# A minibinder at the surface of DinB

The starting design is a 74-residue minibinder with three helices, set against the damage-inducible protein DinB from an unclassified Limnobacter.

Target sequence: MTNDVTECKSLELFQIYASYNSVMNSRLLECCETLEESVLHENLGAYFGSILGTLNHLINADELWLSRFTGEPHQIRALDQIRFDYLEKVRHRRTEMDKAISQFVGSLDAAKLQRTLSYVSFVSPQRREVVLGKALLHFFNHQTHHRGQITTLLFQKGRDPGLTDLISLV

Starting binder sequence: MTYAEAYERMKERFEEQGGASPEELLELYPIAKEMLAALERGDLNELFSPFDDLEEVARDLRRFVHIMQESIYN

Every structure and binding outcome described here is computed, not measured.

The binder's third helix lies across target Y47 and F48 and points E70 toward the target histidines H57, H142 and H146. Its second helix rests on a target loop carrying F122 and V123, while its first helix and the loop that follows meet target D80 and I82. Each trial edits the running best, which at first is the starting design.

## The first loop, second helix and tail

Is Q17N/L25V/Y73F/N74S predicted to weaken binding? Binder Q17 rests against target I82, and L25 against target V123. The backbone of Y73 hydrogen-bonds to target R128, while N74 bonds to target W65 and H138 and, through its backbone, to R68.

No, it is predicted to strengthen it, and all four edits carry forward. N17, V25 and F73 keep their predecessors' contacts. S74 keeps the backbone bond to target R68 but loses W65 and H138, so those bonds appear dispensable. The contacts do not explain the gain.

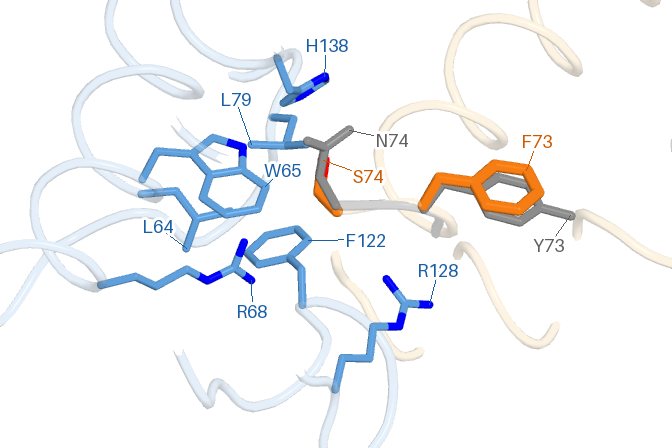
N74S and Y73F near target W65, R68, R128 and H138, with old side chains in gray, new ones in orange and target residues in blue. Dashes in these pictures mark polar contacts in a single prediction; some don't hold up in repeat predictions, and the text doesn't count them.

Would the S21L/P22A/N45G variant be preferred over the running best for engaging the target? Binder S21, in the first loop, grazes target R77 and A78. P22 opens the second helix against target F122 and V123, and loop residue N45 has no lasting contact.

No, the running best is predicted to bind far better. The variant cannot be placed reliably on the target. Leucine may crowd the space at position 21, or the start of the helix may need serine and proline, a pair well suited to initiating one. A cost from N45G cannot be excluded.

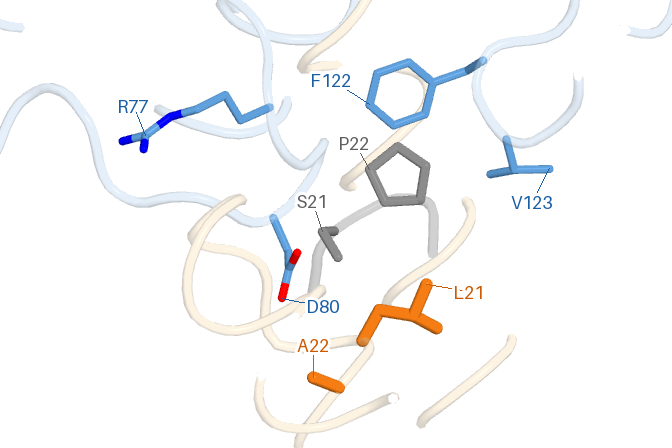
P22A and S21L laid onto the earlier design's pose, beside target R77, D80, F122 and V123.

How would you describe the predicted impact of A38E/R41A on binding? Both binder residues sit in the second helix, and neither touches the target consistently.

Negligible, most likely, and the running best stays. E38 and A41 also make no stable contact, which probably explains why a shift toward negative charge matters so little here.

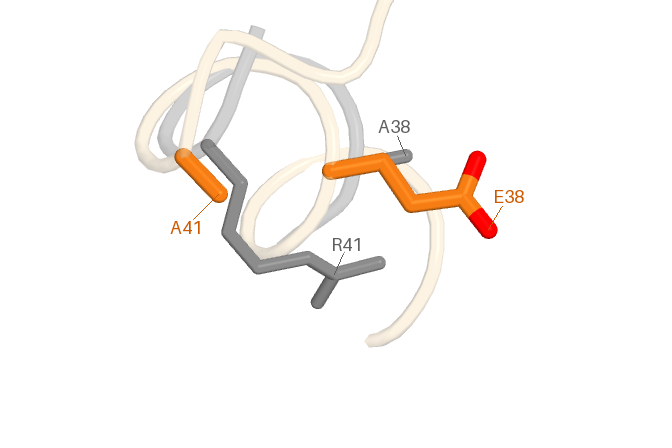
A38E and R41A, with no target residue near enough to be drawn.

Does S21L/P22E reduce the binder's predicted affinity for the target? Binder S21 lightly brushes target R77 and A78, and the ring of P22 sits against target F122 and V123.

Yes, predicted affinity seems to decrease sharply, and the edits are dropped. No dependable pose emerges. A charged glutamate is plausibly a poor partner for that nonpolar patch, but S21L is shared with the earlier large loss and could account for both.

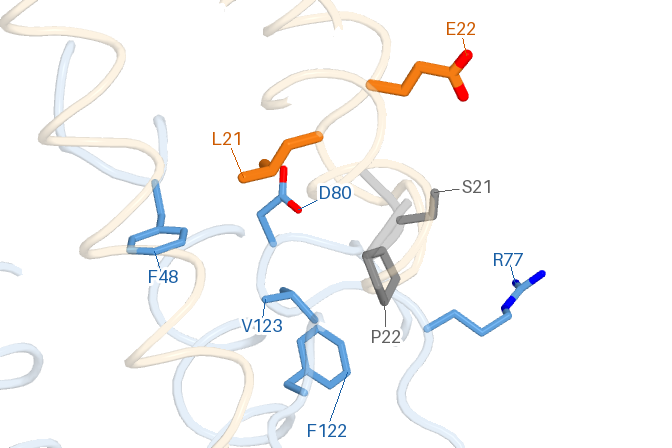
P22E and S21L laid onto the earlier design's pose, with target F48, R77, D80, F122 and V123.

## The third helix and its neighboring contacts

Does S21T/V25Y/E70D/F73H reduce modelled binding to the target? Binder S21 skims target R77 and A78, V25 touches target V123, and the F73 backbone bonds to target R128. E70 lies against target F48 and hydrogen-bonds to H57, H142 and H146.

Yes, it greatly reduces modelled binding, so the running best stands. The variant has no trustworthy placement. Aspartate keeps the charge of glutamate but is one carbon shorter and may not reach all the histidines. The bulky tyrosine at position 25 is another suspect.

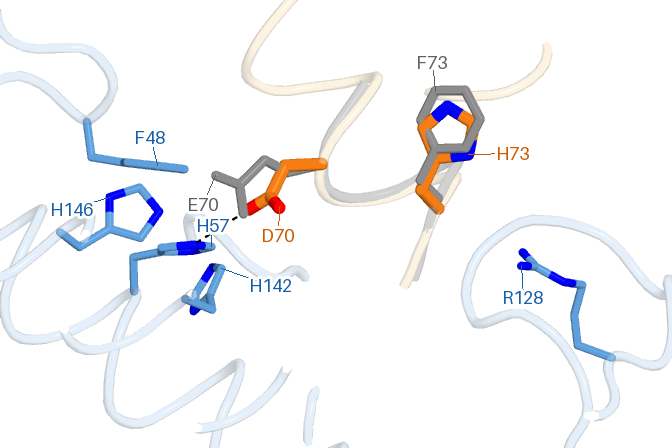
E70D and F73H with target F48, H57, R128, H142 and H146.

Is A20M/R41A expected to weaken binding? Binder A20, in the first loop, hydrogen-bonds through its backbone to target D80, while R41 has no regular partner on the target.

No, it is expected to strengthen it, and this variant becomes the running best. M20 keeps the backbone bond, A41 stays out of the interface, and binder R63 gains a hydrogen bond to the backbone of target A46. Since R41A made little difference alongside A38E, methionine is the likelier contributor, perhaps by subtly reseating the binder, but it is not tested alone.

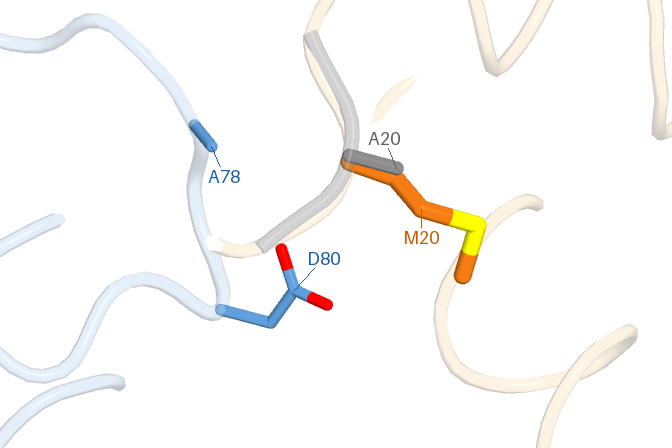
A20M beside target A78 and D80.

Would the I67Y/S71N variant be preferred over the running best for engaging the target? Both positions lie in the binder's third helix, where I67 nestles among target Y47, F48 and D80, and S71 meets target F122.

No, the running best has far better computed binding and is retained. The variant finds no convincing fit. Both replacements are larger, so they may hold a closely seated helix away from the target, though either could be responsible.

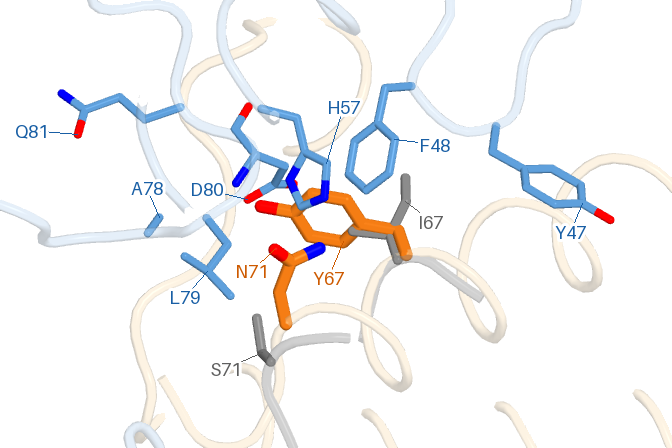
I67Y and S71N laid onto the earlier design's pose, near target Y47, F48, H57 and D80.

How would you describe the predicted impact of P22V/S74A on binding? Binder P22 contacts target F122 and V123, and the backbone of the terminal S74 bonds to target R68.

Negative, most likely, and neither edit is kept. V22 and A74 preserve those contacts, yet binder R63 loses its bond to the backbone of target A46. Valine may supply the nonpolar surface of proline without its backbone restraint, letting the binder shift, although S74A could also contribute.

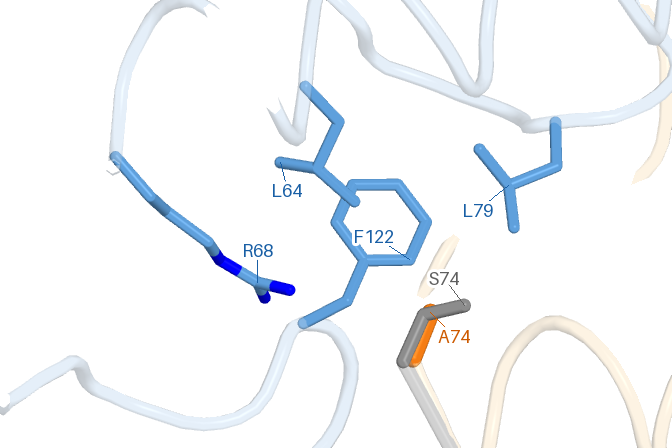
S74A with target L64, R68, L79 and F122.

Does G19N/R63V/E70S/I72T reduce the binder's computed affinity for the target? Binder G19 brushes target A78, D80 and Q81 from the first loop. In the third helix, R63 bonds to the target A46 backbone and leans on Y47, E70 engages target F48 and the histidines, and I72 touches target V123.

Yes, computed affinity seems to fall steeply, and the variant is set aside. Its position on the target is unresolved. Serine lacks the reach and charge of glutamate, valine cannot make arginine's side-chain hydrogen bonds, and threonine offers less nonpolar surface than isoleucine. Several supports probably give way together.

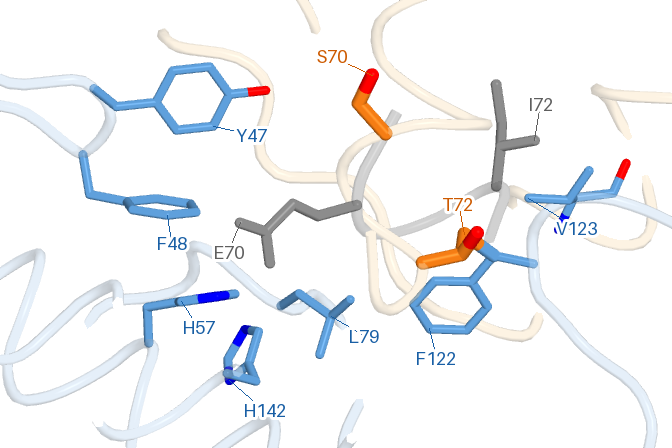
E70S and I72T near target F48, H57, F122, V123 and H142.

Does V25M/L26K/R63W reduce predicted binding to the target? Binder V25 and L26 both meet target V123 from the second helix, while R63 reaches target A46 and Y47.

Yes, it reduces predicted binding severely, leaving the running best unchanged. No reliable complex forms in the model. Lysine would bring a charge to a nonpolar contact, and a rigid tryptophan may not follow arginine's path to the target backbone. Their effects cannot be separated from that of V25M.

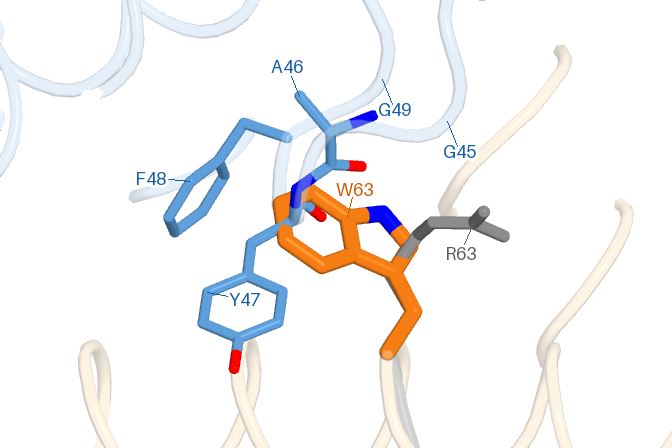
R63W laid onto the earlier design's pose, beside target G45, A46, Y47, F48 and G49.

Is G19L/R63M/E70V predicted to weaken binding? Binder G19 has only glancing contact with target A78, D80 and Q81. R63 bonds to the target A46 backbone and rests on Y47, and E70 bonds to the target histidines beside F48.

Yes, it is predicted to weaken it greatly, and the edits are discarded. The pose is too uncertain to give contacts. Neither methionine nor valine can reproduce the lost hydrogen bonds, which suggests that nonpolar bulk is no substitute here. Leucine may also strain the loop at position 19.

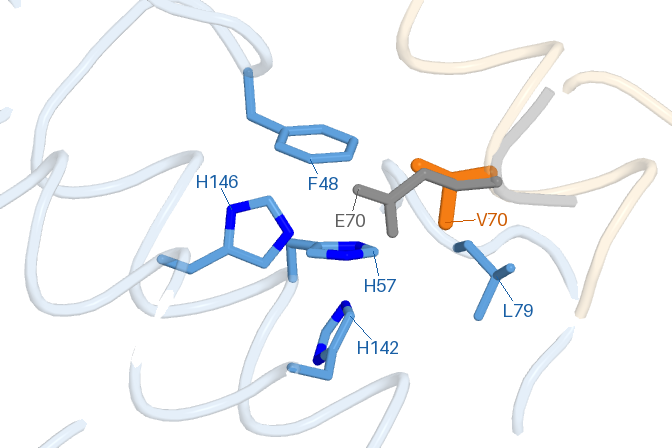
E70V among target F48, H57, L79, H142 and H146.

## The rim along the target's loops

Would the N17E/L26N/I67L variant be preferred over the running best for engaging the target? Binder N17 lies against target I82, and their backbones share a hydrogen bond. L26 touches target V123, and I67 fits against target Y47, F48 and D80.

No, the running best is modelled to bind far better and keeps its place. The variant settles into no clear pose. Glutamate could still make a backbone bond, so the polar asparagine facing target V123, or the altered branching at binder position 67, may be the greater problem.

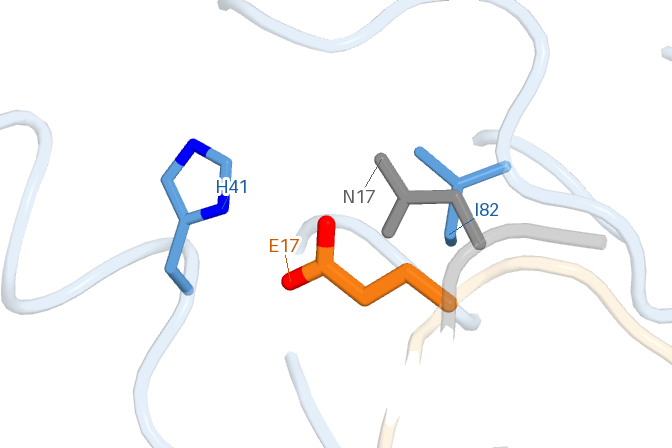
N17E with target H41 and I82.

How would you describe the predicted impact of M20Y/P22H on binding? The backbone of binder M20 bonds to target D80, and P22 rests on target F122 and V123.

Strongly negative, most likely, so the pair is not carried forward. The model offers no credible placement. Two aromatic side chains may be hard to accommodate where the loop turns into the second helix, and the restraint of proline is again lost.

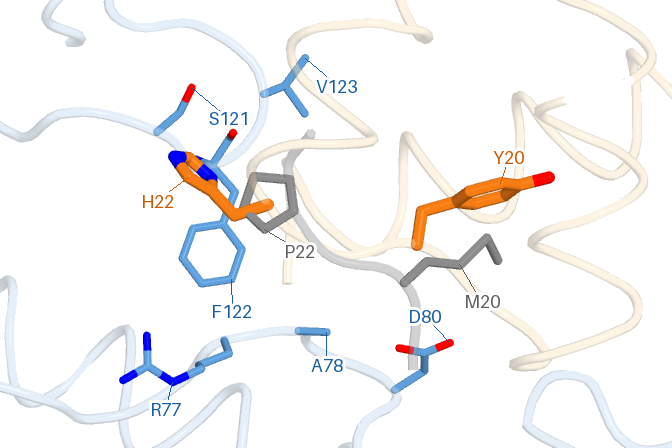
P22H and M20Y near target R77, D80, F122 and V123.

Does T2S/G18A/R59Q reduce the binder's predicted affinity for the target? Binder G18, in the first loop, just reaches target A78 and Q81. Neither T2, near the chain's start, nor R59, in the third helix, holds a target contact.

No, predicted affinity seems to increase, and all three edits join the running best. A18 touches the same residues just as lightly, and S2 and Q59 remain without steady partners. Alanine might stiffen the loop, but the contacts do not account for the improvement.

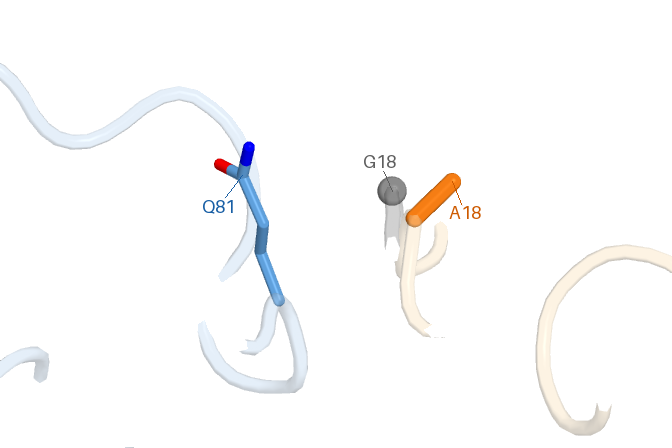
G18A beside target Q81.

Does M20A/P22A/Q69R reduce computed binding to the target? Binder M20 makes its backbone bond to target D80, P22 meets target F122 and V123, and Q69 in the third helix has no persistent contact.

Yes, it reduces computed binding, and the running best is kept. A20 retains the backbone bond and R69 finds no partner, while A22 touches target V123 but no longer F122. Binder F14 moves from target N43 and G49 to D80, N17 gains a bond to the target D80 backbone, and R63 trades the backbone of target A46 for that of Y47.

The smaller side chain at position 22 and the reversal of A20M may both cost something. Because P22A is compatible with a defined pose here, it probably does not explain the large loss with S21L/P22A/N45G by itself.

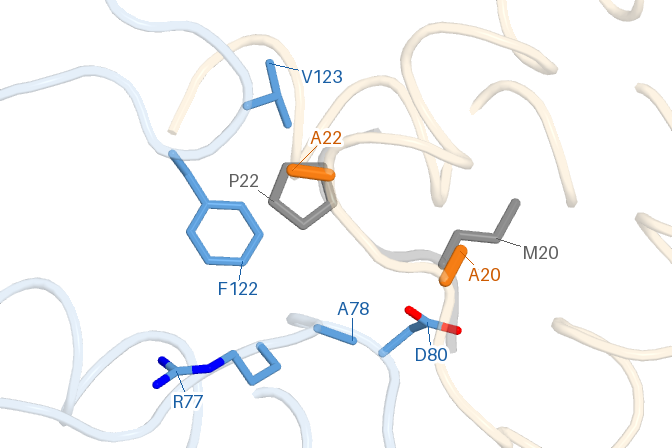
P22A and M20A with target R77, A78, D80, F122 and V123.

## The whole interface

The overall best design carries T2S/Q17N/G18A/A20M/L25V/R41A/R59Q/Y73F/N74S. It is predicted to bind far better than the start, with a confidently modelled interface.

Its sequence: MSYAEAYERMKERFEENAGMSPEEVLELYPIAKEMLAALEAGDLNELFSPFDDLEEVAQDLRRFVHIMQESIFS

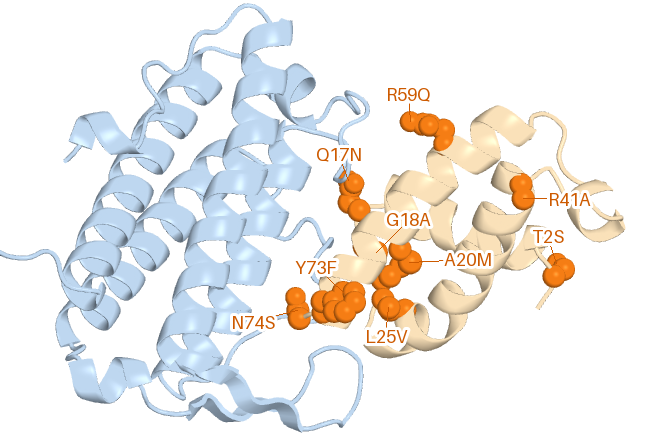
The whole final complex, with the target in pale blue, the binder in pale orange and side chains that differ from the start as orange spheres.

The predictions favor a binder that preserves the central contacts of its third helix: a glutamate at 70 reaching target H57, H142 and H146, and an arginine at 63 bonding to the backbone of target G45 and A46. Beside them, binder H66 and I67 cover target Y47, with I67 also on F48, and a small serine at 71 fits against target F122.

Around target F122 and V123, they favor nonpolar binder side chains: proline at 22, a compact valine at 25, leucine at 26 and isoleucine at 72. Binder positions 17, 20 and 74 hydrogen-bond through their backbones to target I82, D80 and R68 respectively, and accept some change, with asparagine, methionine and serine in the best design.

The predictions disfavor variants that shorten or neutralize binder E70, replace R63, I67 or P22, enlarge S21 or S71, or put a polar or charged residue at 26. All of these edits come in combinations, so each preference is an inference. The predicted gains come from variants that alter the rim and outlying positions while leaving these residues in place.